Student: The target is a META domain-containing protein from Corynebacterium: MSDTSPDSPTDSPTDFTGTWVDPDGKGYLSFDGDGGITGSDACNGITTTYSVDGTTATVEPFPTTMMACGDGWSQWLLGVSTVELGDGALTVLGRDGEELGTLVPGSEPGDKPE

The starting antibody Fv, numbered sequentially along each chain, is: VH: QVQLVQSGAEVKKPGSSVKVSCKASGDTFNNYAYSWVRQAPGQGLEWMGGILPIYDVTNYAPKFQDTVTITADKSTNTVYMEMRSLRSEDTAVYYCASISSSSDRKNALDPWGQGTLVTVSS VL: QSALTQPASVSGSPGQSITISCTGTSSDVGLLNFVSWYQQHPGKAPKLMIFDDSKRPSGVSNRFSGSKSGNTASLTISGLQVEDEADYYCSSLDFNNSETVFGGGTKLTVL

Backbone model:
Amino acid sequence: MSDTSPDSPTDSPTDFTGTWVDPDGKGYLSFDGDGGITGSDACNGITTTYSVDGTTATVEPFPTTMMACGDGWSQWLLGVSTVELGDGALTVLGRDGEELGTLVPGSEPGDKPE
Amino acid sequence: QVQLVQSGAEVKKPGSSVKVSCKASGDTFNNYAYSWVRQAPGQGLEWMGGILPIYDVTNYAPKFQDTVTITADKSTNTVYMEMRSLRSEDTAVYYCASISSSSDRKNALDPWGQGTLVTVSS
Amino acid sequence: QSALTQPASVSGSPGQSITISCTGTSSDVGLLNFVSWYQQHPGKAPKLMIFDDSKRPSGVSNRFSGSKSGNTASLTISGLQVEDEADYYCSSLDFNNSETVFGGGTKLTVL
């Protein structure tokens, strides 16, 4: 398989791929590297998509069950609109550009309270 | 404590729209989330959708996805439900209900508004 | 075509105990996720009686109890009183569609 065109794709690779966790809670986002996101605020599931522009990823609005979670509730994660990659972390921003929180590399947290 | 007061009864013609309000008082408007539930005469409860006003996140039952819009106005502590393209079978009492951010309540609609009767007839 | 099935009516006499059932209609994973129960008197808004299967809100009599086993939830009212005459609805979360569902309702008559 070869590509004879010299015009490379215009997307710059920025590696959002992987699991990013709230260090102060159970919330997380997992970027699949192909435009898909899964995650949780602790008890409400997140399934959505993203697009990349440089060090910024834009997150599509998504439906959720709207449960009030218990301990470890990363409620602010439900407000995610964009994420900025920098210094090995994601800065999570809301629709108005306000900083909601920070996610760091990690593994999916344990199960939610039942 | 949150109290929910809804707008008054409405009489509408088929094909028109209605917008019902639900004003939260007593406590903070952003306590967490609000749902809209309807009940046709002599029938059961039917969940329509909900909203998280702090993040303006909405979710709709599939049946209502194309005809219902739920919004919030933080400056007036009010949640709205607008239904378009009304039909006679949309005659019902429409309730708002809240979901508190209190821990360990996953499915607890409490309190409820008093209900708003919408009558659709030609 | 409620996703949750309840008997249309039940009846009892003052002082008796009665049980109202709520059964999920899905065959793979039960639709019964964090079951709640609502009481509704004629012309009034519903009132939360039980949430998250078996928890009772502050101010609700301990005569009301909830339980769940398999794909069936139950609301039990002990020491039945005339004012318990009302419609009762179960509710569950539906994680597949990110929505709340209600049962068809049960009319409780106190004779």

Tutor: All structures and effects of substitutions here are inferred from a model's predictions, not measured.

Student: What does heavy L52T do?

Tutor: Predicted affinity falls sharply. This CDR-H2 leucine rests against target M66, and with threonine the model finds no reliable binding arrangement. A shorter, more polar side chain probably covers the methionine poorly.

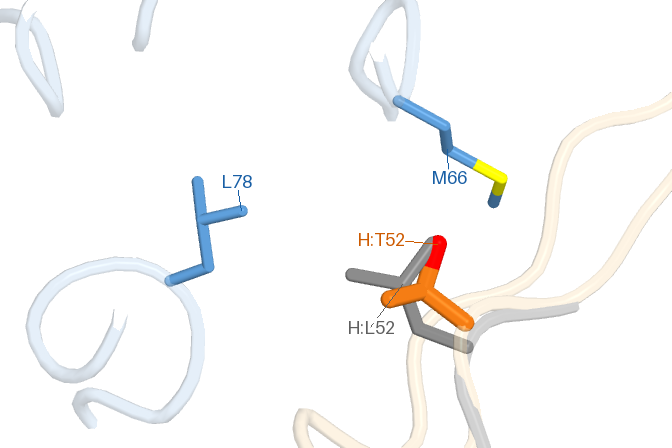
Heavy L52T overlaid on the earlier pose, with the old side chain gray, the new one orange and target M66 and L78 blue. These views use one predicted model apiece and draw its polar contacts as dashes; the text goes by what most predictions agree on, which may be fewer bonds.

Student: And light S98L, in CDR-L3?

Tutor: The modelled interaction gets stronger, and this becomes the baseline. Serine lies against target T64, whereas leucine meets target P63, whose nonpolar ring plausibly suits it. Heavy R105 also gains a hydrogen bond to target A68, backbone to backbone.

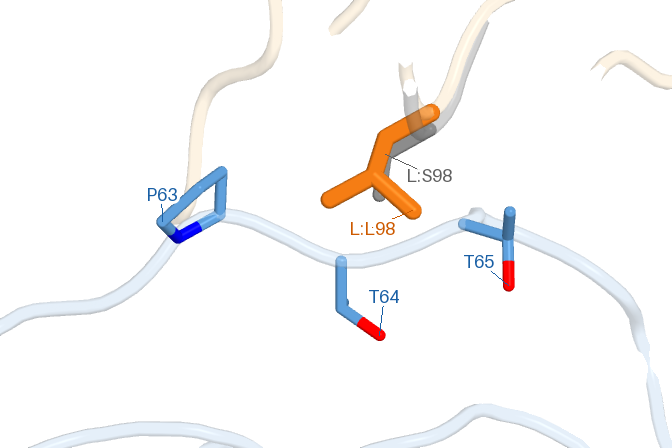
Light S98L beside target P63, T64 and T65.

Student: What about heavy I99L, in CDR-H3?

Tutor: Predicted binding is about the same, so isoleucine stays. It only grazes target M66 and A68, while leucine settles against M67 and A68. Closer contact brings no clear benefit here.

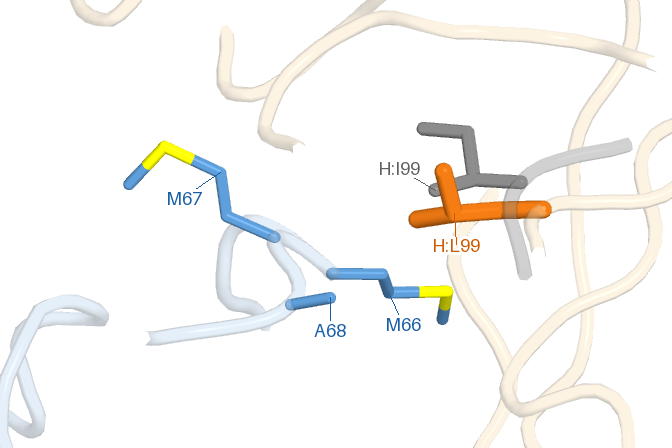
Heavy I99L with target M66, M67 and A68.

Student: The next step combines heavy A33I, V57Y and S101T. What happens?

Tutor: The design is predicted to bind more tightly, and all three carry forward. Alanine at heavy 33 hardly reaches target M66; isoleucine presses against it and A68. Valine at heavy 57 only skims the target, whereas tyrosine hydrogen-bonds to the backbone of target F62 and T64 and lies against T64, M66 and L78. Heavy 101 contacts target W73 either way.

Elsewhere, heavy N59 picks up target M66 and light L98 picks up target T64, while heavy Y55 loses target G79 and the heavy R105 bond disappears. The new tyrosine, offering both a ring and a hydroxyl, is a tempting explanation, but this step cannot separate the three substitutions.

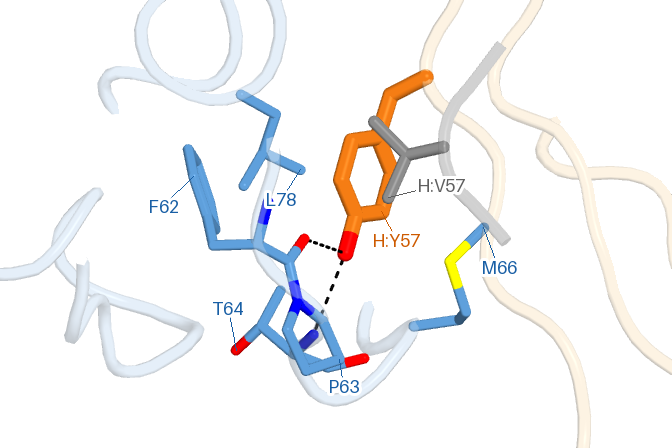
Heavy V57Y among target F62, P63, T64, M66 and L78.

Student: How does heavy G50V fare?

Tutor: It is far less likely to bind, by the model. This CDR-H2 glycine just brushes target M66, and the valine variant cannot be placed with confidence. There may be no room for a branched side chain.

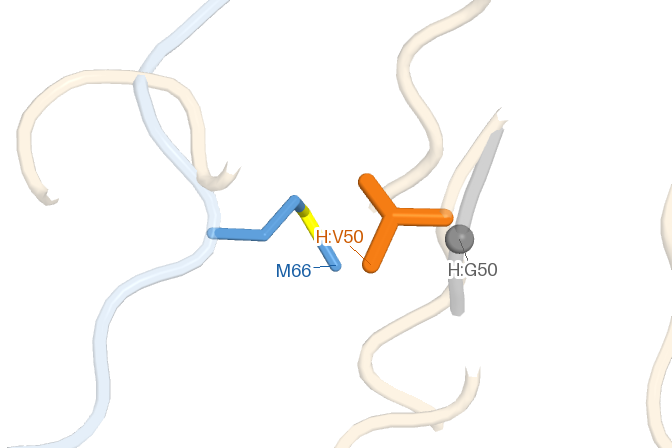
Heavy G50V overlaid on the earlier pose near target M66.

Student: And heavy S103V?

Tutor: The modelled interaction gets much weaker. The CDR-H3 serine has only glancing contact with target A68 and C69, yet valine leaves no dependable complex. Those contacts hardly explain it; perhaps serine supports the loop's shape.

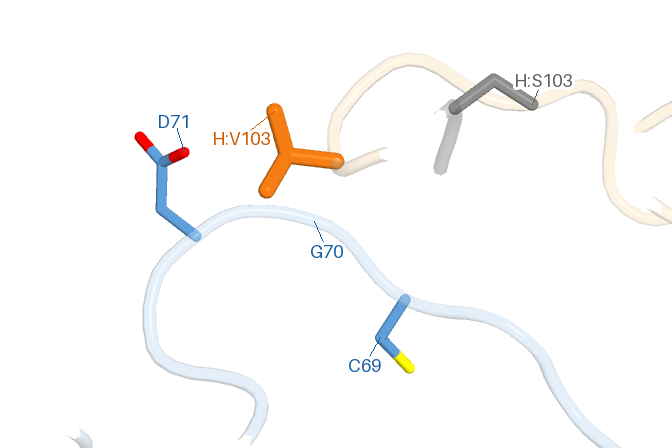
Heavy S103V overlaid on the earlier pose by target C69, G70 and D71.

Student: What comes of heavy Y55R and Y57R together with light L93I?

Tutor: Predicted affinity drops steeply, and the antibody's placement becomes uncertain. In the baseline, heavy Y55 lies against target Q75, W76 and L100, heavy Y57 supplies its packing and backbone bonds, and light L93 touches target M67. Two flexible, charged arginines may suit this largely nonpolar surface badly, though any of the three substitutions could contribute.

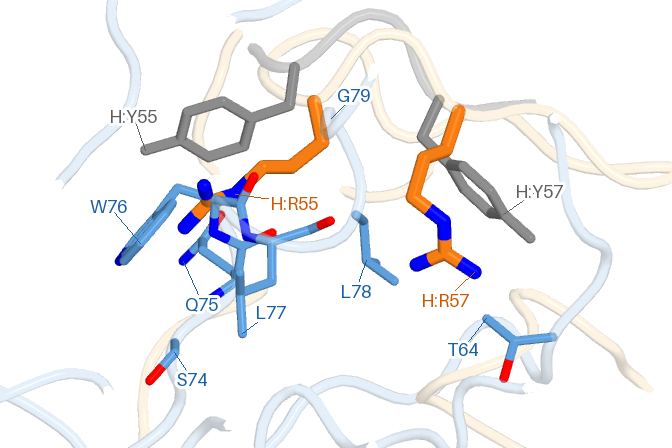
Heavy Y55R and Y57R overlaid on the earlier pose near target T64, Q75, W76 and L78.

Student: And heavy L52A, Y55E and N59D?

Tutor: That design is predicted to bind far more weakly, with no convincing arrangement. Heavy L52 lightly touches target M66, Q75 and L78 in the baseline, while heavy N59 contacts target P63 and M66 and hydrogen-bonds to the T64 backbone. Shrinking the leucine, losing the heavy Y55 ring and adding negative charges could each hurt.

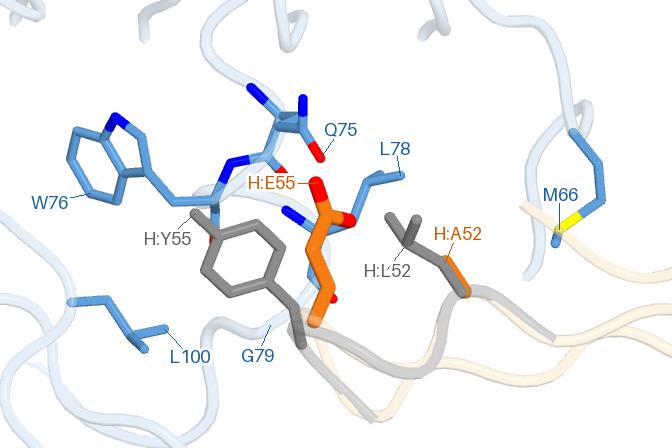
Heavy Y55E and L52A overlaid on the earlier pose near target M66, Q75, W76, L78 and L100.

Student: What does heavy S103N give?

Tutor: A much weaker modelled interaction. Serine's faint contacts with target A68 and C69 give way to no stable contact, the antibody shifts, and heavy K106 and light F34 both lose target M67. Since polar asparagine and nonpolar valine both do badly, size or loop geometry seems more important than polarity.

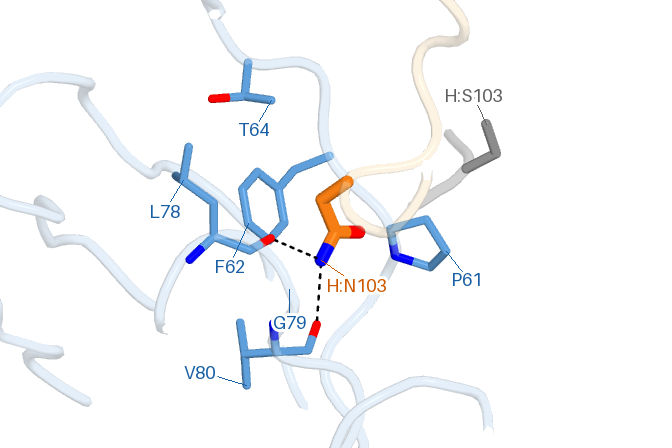
Heavy S103N, with the old binder overlaid on the new pose, near target P61, F62, T64 and L78.

Student: What about heavy Y57R alone?

Tutor: By the model, it is much less likely to bind. No trustworthy complex emerges without the tyrosine's bonds to target F62 and T64 and its fit against M66 and L78. This substitution alone is enough for a loss like that of the earlier trio containing it, although that does not clear the other two.

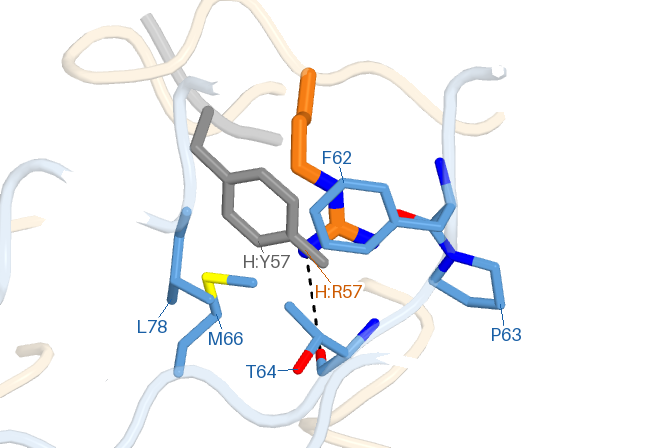
Heavy Y57R with target F62, P63, T64, M66 and L78.

Student: And heavy G50I?

Tutor: Predicted affinity plunges. Where glycine sits at the edge of target M66, isoleucine, like valine, leaves the model unsure of the complex. That supports the idea of a cramped position.

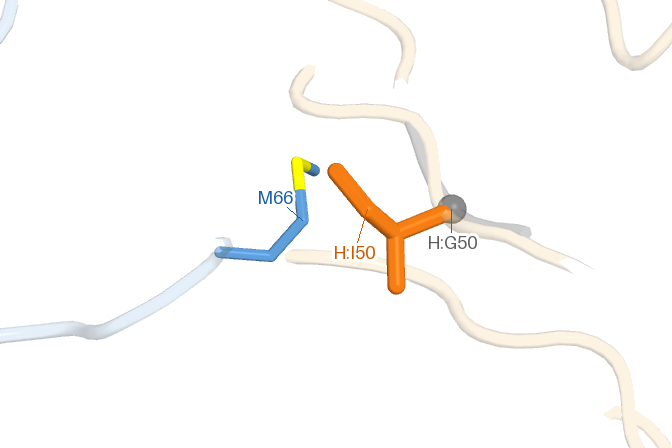
Heavy G50I overlaid on the earlier pose beside target M66.

Student: How does heavy I99P turn out?

Tutor: The modelled interaction weakens greatly. Proline loses isoleucine's slight touch on target M66 and A68, although heavy Y55 regains target G79. Since leucine is tolerated here, proline's constrained backbone may distort CDR-H3.

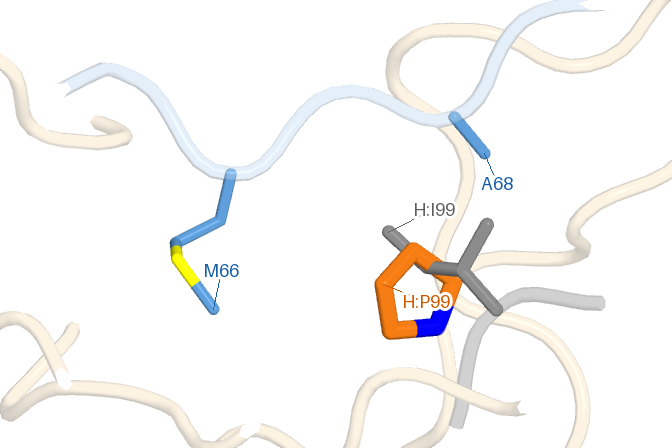
Heavy I99P near target M66 and A68.

Student: What happens with heavy N59Y?

Tutor: It is predicted to bind much more weakly. Tyrosine still contacts target P63 and M66 and lies against T64, but the hydrogen bond to the T64 backbone is gone, and heavy I33 loses target A68. Bulk apparently cannot replace a well-placed amide.

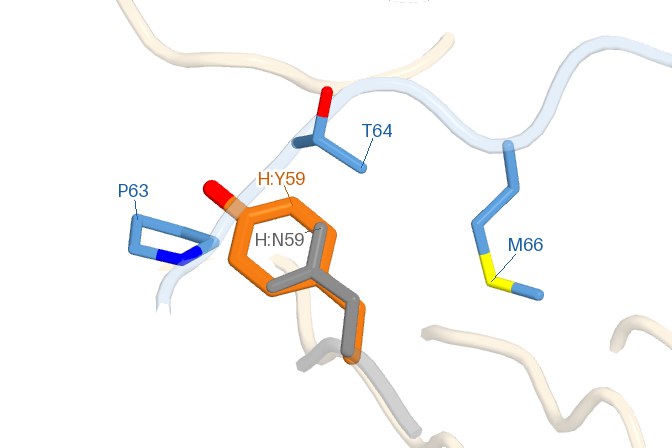
Heavy N59Y beside target P63, T64 and M66.

Student: And light N33D, in CDR-L1?

Tutor: Predicted affinity rises, so it joins the baseline. Neither asparagine nor aspartate makes lasting contact with the target, so the contacts do not explain the gain. An indirect effect of the new charge is possible.

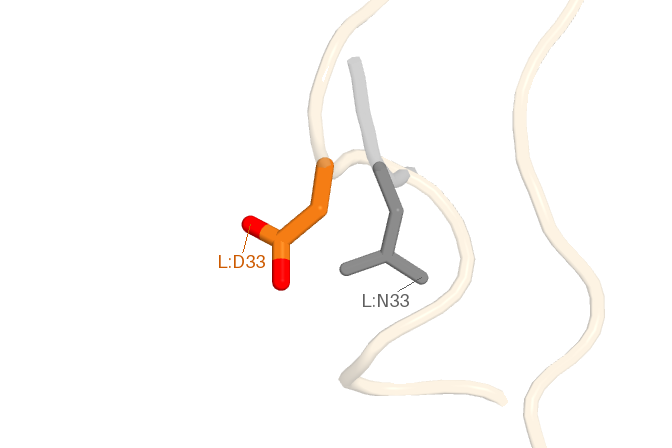
Light N33D, with no target residue close enough to draw.

Student: How about heavy I51V, in CDR-H2?

Tutor: Predicted affinity holds about level, and the baseline stays as it is. Isoleucine and valine each make only marginal contact with target M66, so trimming one carbon seems to matter little.

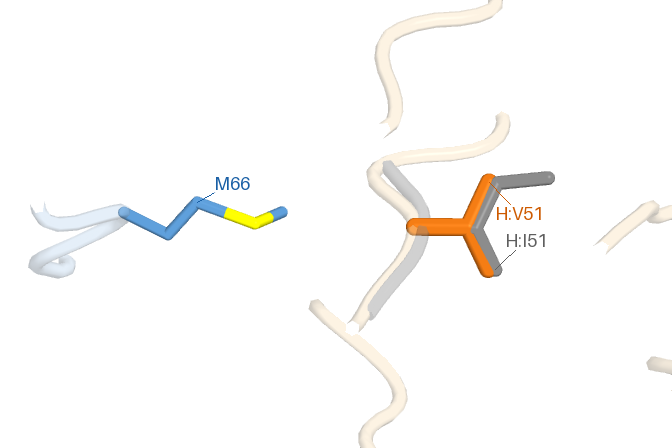
Heavy I51V near target M66.

Student: What does heavy I33M do?

Tutor: The modelled interaction is essentially unchanged, and the baseline keeps isoleucine. That CDR-H1 residue now rests on target M66, while methionine also reaches M67, A68 and W73, and heavy L52 gains target L78. The cost of ordering a flexible side chain may offset its wider reach.

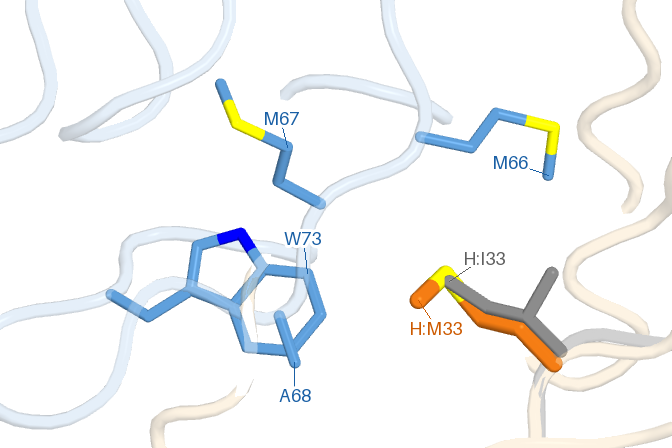
Heavy I33M with target M66, M67, A68 and W73.

Student: And heavy Y57R, on the baseline that now carries light D33?

Tutor: It is again predicted to bind far more weakly. Tyrosine hydrogen-bonds to target F62 and T64 and fits against both, as well as M66 and L78. Arginine instead bonds to the backbone of target L78 and V80. Heavy D56 gains packing against target R95, but heavy N59 loses target M66 and heavy K106 loses target C69. The new bonds seem a poor exchange for the tyrosine's ring and hydroxyl.

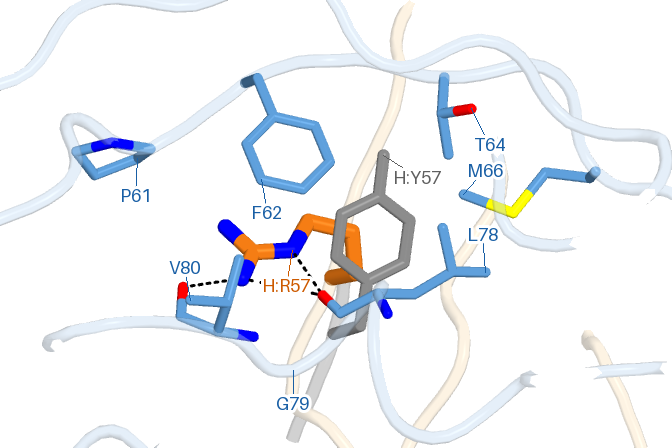
Heavy Y57R among target F62, T64, M66, L78 and V80.

Student: Which design comes out best overall?

Tutor: The one with heavy A33I, V57Y and S101T and light N33D and S98L. It is predicted to bind far more tightly than the start, with a confidently modelled interface. Its sequence is: VH: QVQLVQSGAEVKKPGSSVKVSCKASGDTFNNYIYSWVRQAPGQGLEWMGGILPIYDYTNYAPKFQDTVTITADKSTNTVYMEMRSLRSEDTAVYYCASISTSSDRKNALDPWGQGTLVTVSS VL: QSALTQPASVSGSPGQSITISCTGTSSDVGLLDFVSWYQQHPGKAPKLMIFDDSKRPSGVSNRFSGSKSGNTASLTISGLQVEDEADYYCSSLDFNNLETVFGGGTKLTVL

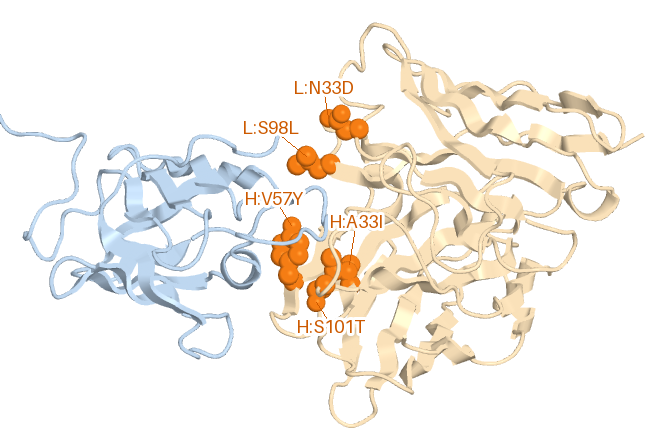
The whole final complex, with the target pale blue, the binder pale orange and the side chains that differ from the start as orange spheres.

Student: So what does this target want from a binder?

Tutor: The predictions favor nonpolar cover for the target loop around M66 and M67, together with hydrogen bonds to its backbone. Tyrosine at heavy 57 and asparagine at heavy 59 each supply both packing and bonds. Isoleucine or methionine at heavy 33 covers target M66, light F34 and L93 meet target M67, and leucine at light 98 suits target P63 and T64. Nearby, heavy L52 and Y55 rest on the target helix around Q75, and heavy T101 meets target W73. Aspartate is favored at light 33, for reasons the contacts do not show.

The predictions also favor keeping heavy G50 and S103 small, with isoleucine or leucine at heavy 99. They argue against proline there, threonine at heavy 52, arginine at heavy 57 and tyrosine at heavy 59.